The target was an SIS domain-containing protein. Its binding site was a mostly helical surface, formed largely by the C-terminal region and its trailing loop, together with a stretch near the N-terminus.

Target sequence: MERMEGLYQNTLAETQELLDPTQLDHATKLIANARQVDIYTGSHNLYPAGMFRDRLFSAGKSATCHDNIEPQVCTALASGPDHVAIAISYSGLAPNLKDILPILSSRHVPVIVIGTPHCARIHPGFAAYLTVSDHESMTHRITQFASHIAVQYVLDSLYSSYFAKDYARCSEFLEHSFPYARLPGLK

Starting minibinder, 67 residues: MSEKHELKYIQMLANILDVIENVYAASREKSPLHAFYRAEALELIDDFEREFGPSEMVKKLRRLAQH

Here is the predicted structure of the unmutated complex.
Amino acid sequence: MERMEGLYQNTLAETQELLDPTQLDHATKLIANARQVDIYTGSHNLYPAGMFRDRLFSAGKSATCHDNIEPQVCTALASGPDHVAIAISYSGLAPNLKDILPILSSRHVPVIVIGTPHCARIHPGFAAYLTVSDHESMTHRITQFASHIAVQYVLDSLYSSYFAKDYARCSEFLEHSFPYARLPGLK
Amino acid sequence: MSEKHELKYIQMLANILDVIENVYAASREKSPLHAFYRAEALELIDDFEREFGPSEMVKKLRRLAQH
């Protein structure tokens, strides 16, 4: 219990130090301007990404988050400049992103990356970069618990930032959607 | 506003939105915790307003929280 709590607290504190409010604001503008948000991630981040997608749906923003490479490729091939992609990769070398990122580039889709500082250094040219703690990069061989919390923290921050930017429309839509919503987590 | 202050704004808002989700879930399920979540959400909104000032967004958050 105490070891797990300490790991979470350190990861959150480091992610807070790394998360750039200017990048967060830019990512928020990309989401607000997009017709659709397409989320691309590996299996262990599908749950926090799914929660974010469901929150966007509840607020009236169209979003996708497929759990397999084939639908992800199809989503990327069908996307364009009026979409925004969110690519979540702790290492920046996830195999599914190797296929997805060139497609997004060729279709001129702005890409928001959620990843470590190392990931930012090896993948320049993205529209926005939301940095998570790499505290576990020295101890990654042990667990993925802290990386999930860092990703969840950034996605929660992005959703609240989006809500704040478009609060009149979001709050009106939520007033009608929340009574029917089955959001993950605290249901 | 400093970077830490901007992140505080965003994180306090994220907490408010999370508790509002609980208000709606508790209402729909007729949970005895409904009144507790509503009171918690309103308290968080009051704290937010004290820190960042009144706004139209704050008014809308209160409307949602009072469900």

At the start, the binder's helix 1 ran from target P21, past S160 and F163, to F178, while helix 3 lay along target residues F163 to E175. All structures and outcomes were computed, not measured by experiment. Each variant was made from the best design so far, the incumbent, and compared with it.

For binding to the target, A14N in helix 1 was predicted to be severely harmful. The alanine had rested against target D156, and with asparagine the binder could not be placed reliably. A larger polar side chain probably lacked room where the two helices approached closely.

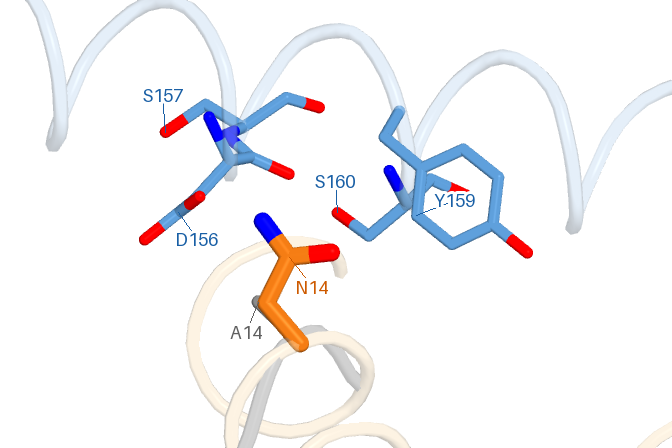
A14N overlaid on the earlier pose, with the old side chain gray, the new one orange and target D156, S157, Y159 and S160 blue. Throughout, dashed lines are the polar contacts of just the one model drawn; the discussion ignores those that don't recur across predictions.

With L13S, the binder was expected to bind the target far less readily. This helix 1 leucine had covered target S160, F163 and A164, whereas the serine variant had no dependable binding mode. Serine was presumably too small and polar to replace that nonpolar packing.

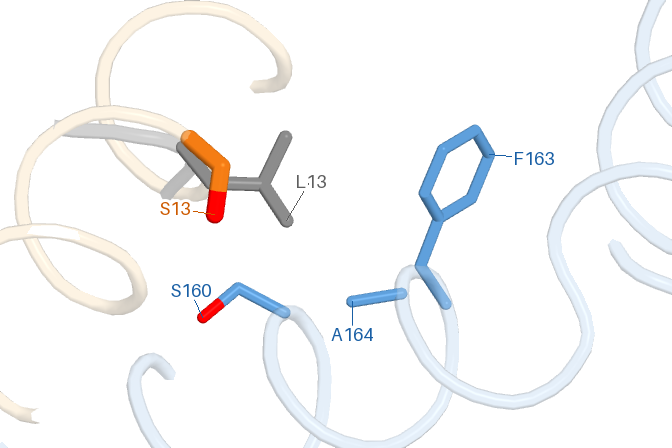
L13S overlaid on the earlier pose, beside target S160, F163 and A164.

The computed verdict on L64R, in helix 3, was strongly detrimental. Leucine had nestled among target S171, L174 and E175, and no convincing complex emerged with arginine. Although E175 offered an opposite charge, the position appeared to need compact hydrophobic packing more than a possible salt bridge.

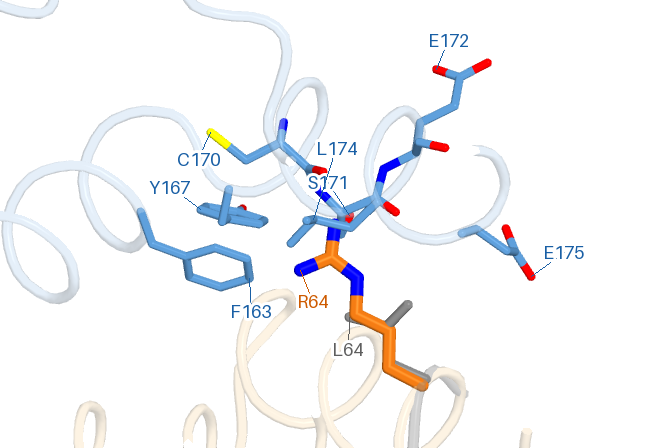
L64R overlaid on the earlier pose, with target residues including S171, L174 and E175.

After A14K, the predicted affinity for the target was much lower. Lysine might in principle have paired with target D156, the alanine's neighbor, but the binder's placement became uncertain. Together with the asparagine result, this suggested that space was the constraint at position 14.

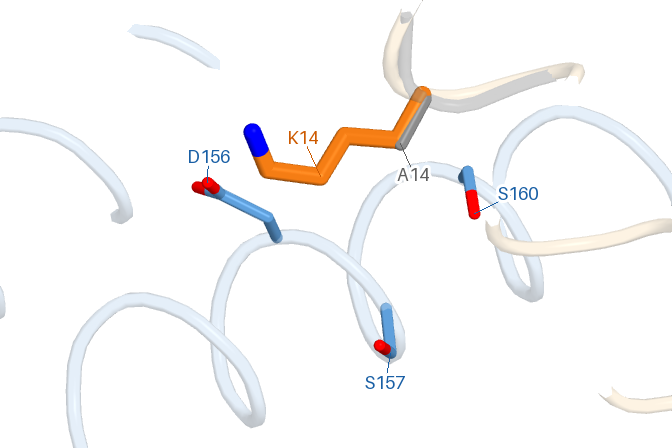
A14K overlaid on the earlier pose, near target D156, S157 and S160.

The modelled grip of the Q11V variant loosened sharply. Glutamine had reached from helix 1 to lie against target Y153 and hydrogen-bond to S157. The variant gave no trustworthy pose, plausibly because valine lacked both that reach and a hydrogen-bonding side chain. The starting design remained the incumbent.

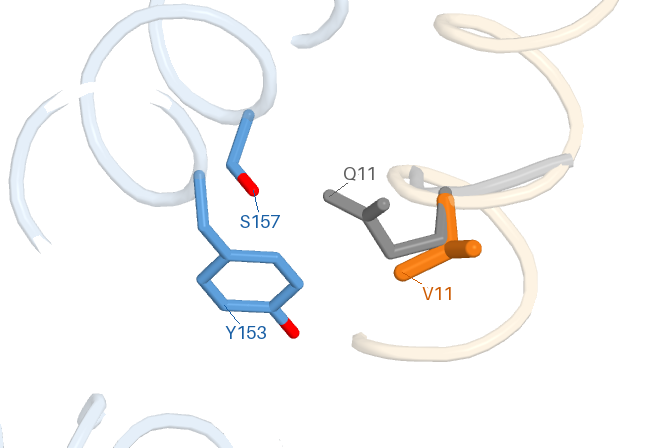
Q11V overlaid on the earlier pose, facing target Y153 and S157.

The Y24L variant was predicted to be a stronger binder than the incumbent. Late in helix 1, tyrosine had touched target F178 and P179; leucine kept F178 and exchanged P179 for L183. A smaller aliphatic side chain may have fitted this hydrophobic corner better and let the binder settle. Binder A14 gained a backbone hydrogen bond to target S160, and binder R28 and Y37 met target P179 and L186, respectively, although binder E6 and E21 drew away from target P21 and L183. Y24L was carried forward.

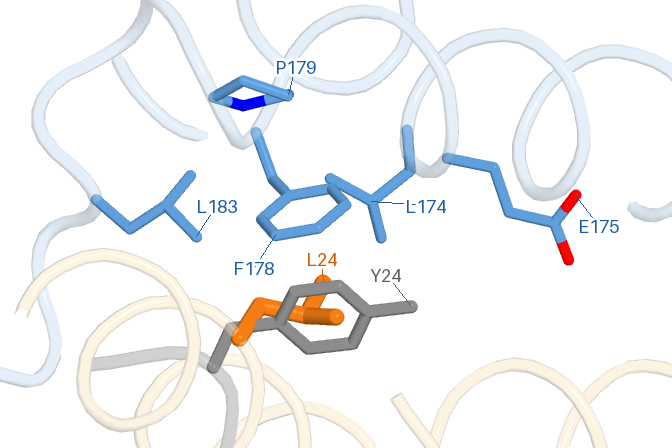
Y24L among target L174, E175, F178, P179 and L183.

L13I was harmful to predicted binding. Leucine had contacted target S160 and A164, but isoleucine reached only S160. Binder I10 and A14 also lost their backbone hydrogen bonds to that serine, and binder Q11 left target Y153. Branching close to the backbone probably disturbed the fit, implying that shape mattered here as well as hydrophobicity.

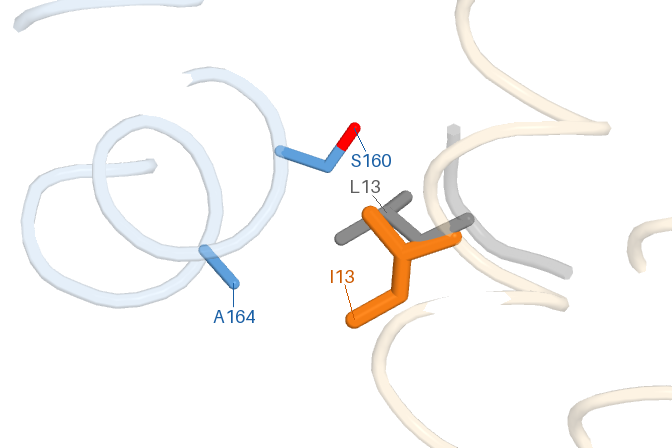
L13I beside target S160 and A164.

Carrying E6F, the binder was expected to bind the target more readily. Glutamate, early in helix 1, had only grazed target P21. Phenylalanine lay against both P21 and L24 of the target, and its ring likely suited this nonpolar patch better than a carboxylate. Binder I10 also gained contact with target S161, while binder L7 lost its contact with target P21. This variant became the incumbent.

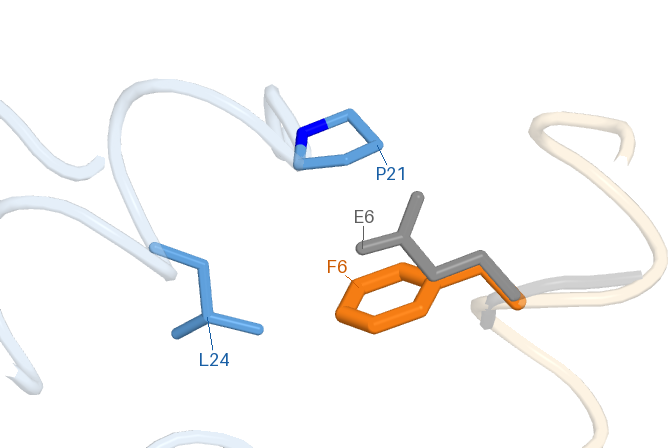
E6F with target P21 and L24.

The computed verdict on F6Y was inconsequential. Tyrosine retained the contact with target P21 but not with target L24, suggesting that a ring against the proline supplied most of the benefit at this position. Phenylalanine stayed.

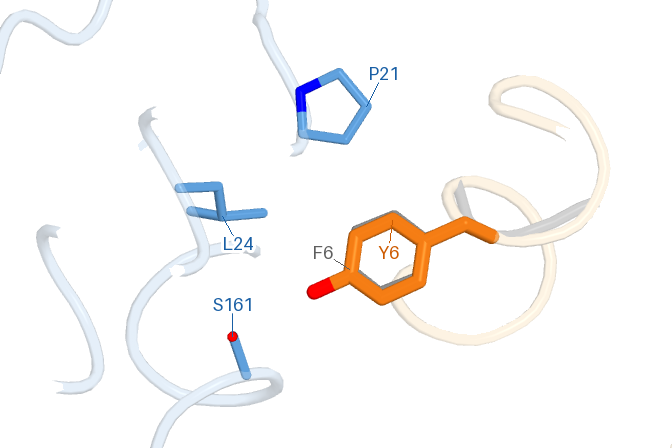
F6Y near target P21, L24 and S161.

After E3M, the predicted affinity was about the same. Near the start of helix 1, methionine leaned on target P21 as glutamate had, while the distant contact between binder Y37 and target L186 lapsed. Trading the acid for a nonpolar chain apparently offered little, and the mutation was not kept.

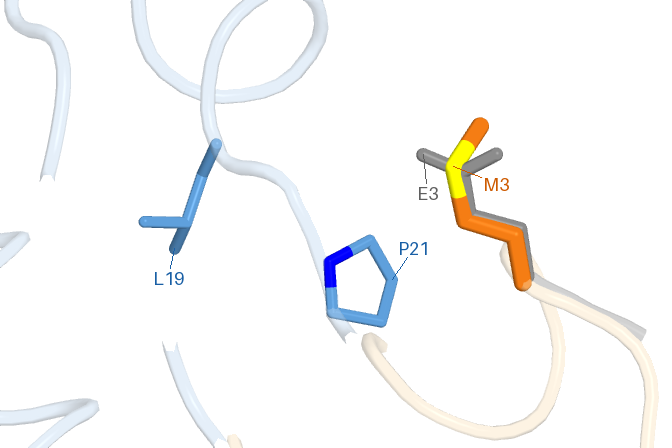
E3M next to target L19 and P21.

The modelled grip of the L13E variant loosened drastically. In place of leucine's packing against target S160 and A164, there was no credible bound arrangement. Burying a carboxylate without a compensating charge was the likely cost, consistent with a need for well-fitted nonpolar bulk here.

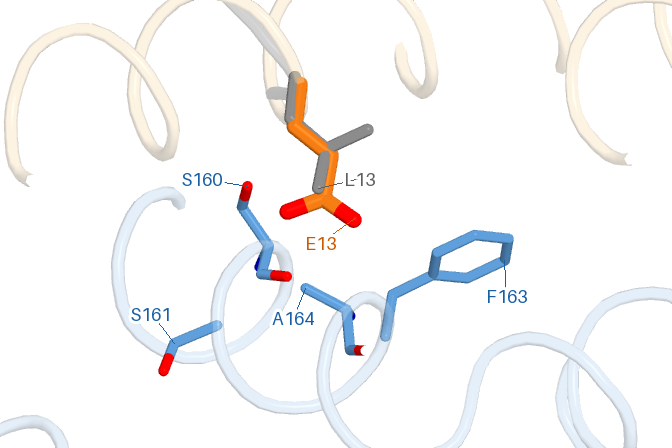
L13E overlaid on the earlier pose, with target S160, S161, F163 and A164.

The L24M variant was essentially no different from the incumbent in predicted binding. Methionine held target F178 and swapped L183 for L174. Binder S27 also reached target F178, but binder E21, R28 and Y37 lost contacts around the target's terminal loop. The corner seemed to accept either aliphatic side chain, and leucine was retained.

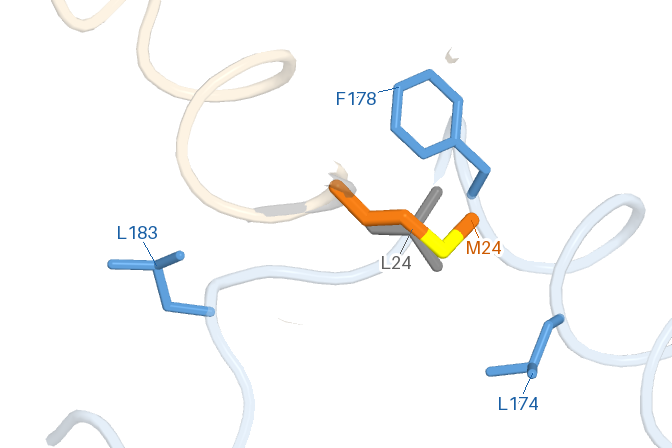
L24M among target L174, F178 and L183.

For binding to the target, A26F was computed to be very harmful. This alanine, late in helix 1, had scarcely brushed target L186, yet the phenylalanine variant could not be positioned with confidence. So marginal a contact did not explain the loss; the ring may have crowded the target's loop or the binder's own helices.

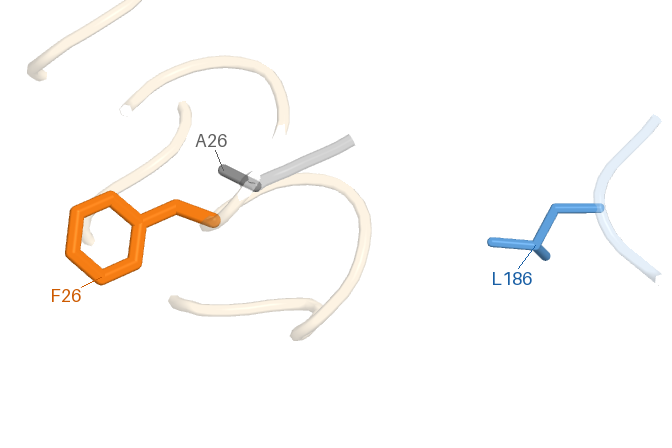
A26F near target L186.

With H67L, the binder was expected to bind much as before. The final residue, just beyond helix 3, touched target E175 and F178 whether it was histidine or leucine. Contacts around the target's terminal loop were both gained and lost, and the incumbent stood.

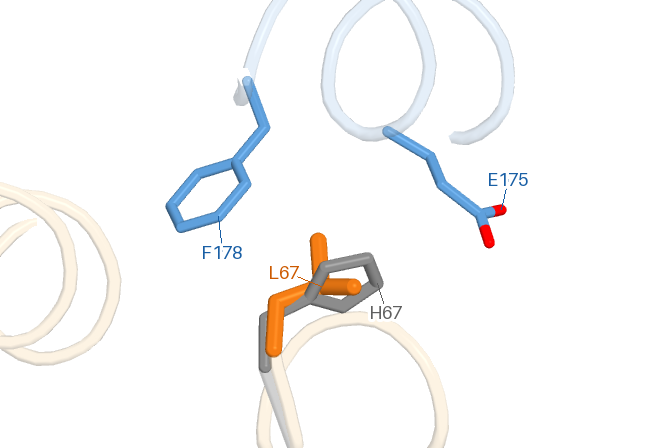
H67L beside target E175 and F178.

The computed verdict on E3K was beneficial. Lysine preserved the contact with target P21 and added hydrogen bonds to the backbone of target Q16, E17 and L19, while binder L24 picked up target L174. Carbonyls exposed at the end of a helix are good partners for an ammonium group. Since methionine had removed the negative charge without benefit, the gain probably came from lysine's positive, hydrogen-bonding tip. E3K joined Y24L and E6F in the incumbent.

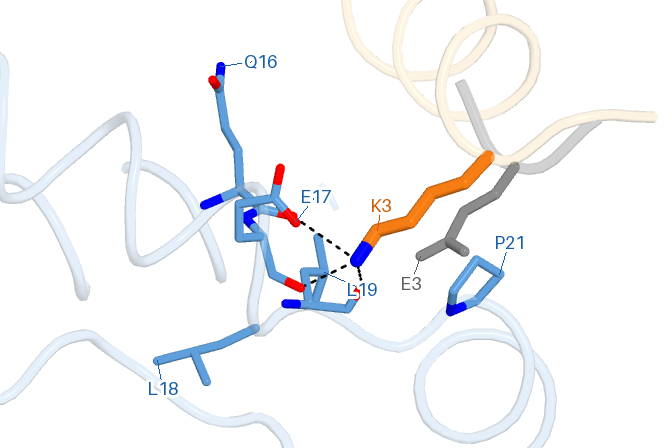
E3K with target Q16, E17, L18, L19 and P21.

After I10S, the predicted affinity was far lower. In helix 1, isoleucine had spanned target S157, S160 and S161; serine kept the backbone hydrogen bond to S160 but packed only against S157. Binder A14 lost its hydrogen bond to target S160, and binder E21 its salt bridge to target R55. Despite new contacts from binder K3 and L7, removing this bulk appeared to unseat the helix.

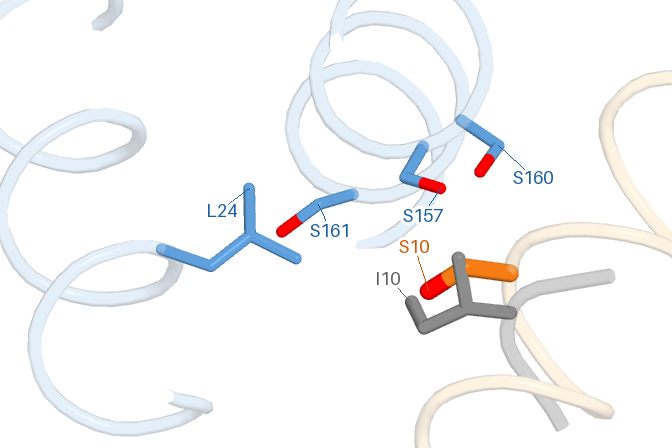
I10S facing target L24, S157, S160 and S161.

The modelled grip of the L17I variant loosened. Both side chains, midway along helix 1, touched target Y159 and F163, so the contact changes lay elsewhere. Binder L13 parted from target S160, and binder E21 traded its salt bridge with target R55 for a hydrogen bond to S58. As at position 13, isoleucine's branching may have shifted the helix.

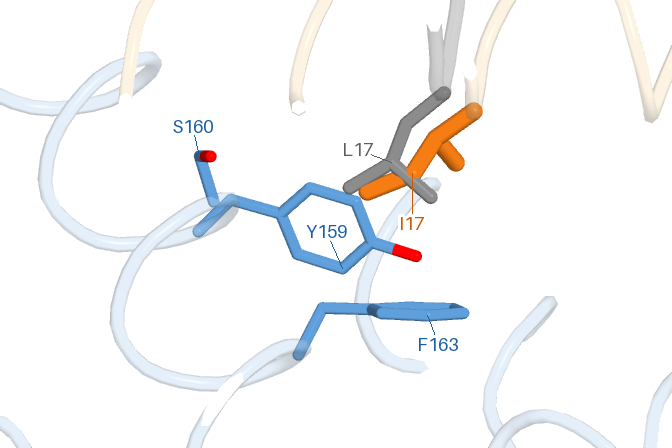
L17I beside target Y159, S160 and F163.

The S27V variant was about level with the incumbent in predicted binding. Late in helix 1, valine pressed against target F178, which serine had hardly reached, but binder L24 lost contact with target L174. The two changes may have cancelled, and serine stayed.

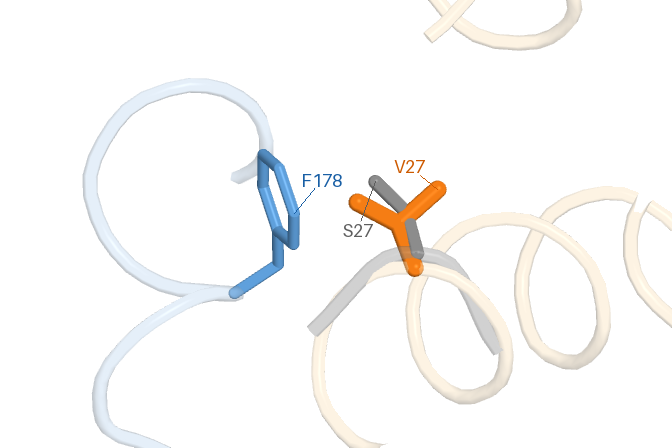
S27V next to target F178.

The best design overall carried E3K, E6F and Y24L. It had a confidently modelled interface and was predicted to bind far better than the start.

Final sequence: MSKKHFLKYIQMLANILDVIENVLAASREKSPLHAFYRAEALELIDDFEREFGPSEMVKKLRRLAQH

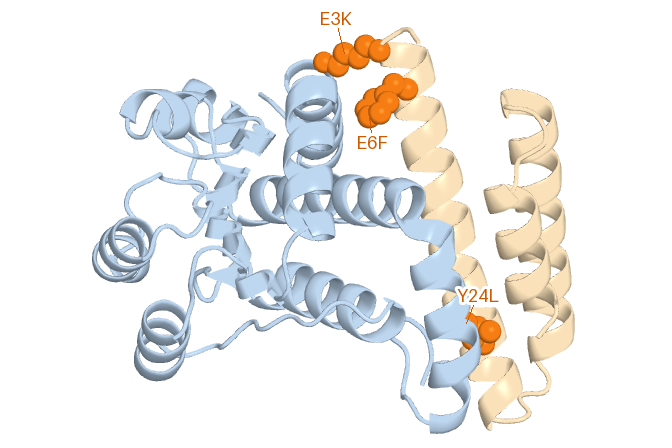
The whole final complex, with the target pale blue, the binder pale orange and the side chains changed by E3K, E6F and Y24L as orange spheres.

The predictions favored a closely fitted helix 1 against the target's Y153 to A164 stretch. On the binder, that meant hydrophobic bulk at I10, a hydrogen-bonding glutamine at 11, leucine rather than isoleucine at 13 and 17, and a small residue at 14. Toward the ends of that helix, they favored lysine at 3 for the target backbone around Q16 to L19, an aromatic ring at 6 for target P21, and leucine or methionine at 24 for target F178. Binder D18 and E21 formed salt bridges with target R55, though neither was tested by mutation. On helix 3, leucine was strongly preferred to arginine at 64.

Binder positions 27 and 67 tolerated the hydrophobic replacements tried but gained nothing from them. The changes to avoid, by these predictions, were polar or charged side chains at 10, 13 and 64, a short nonpolar one at 11, and added bulk at 14 or 26.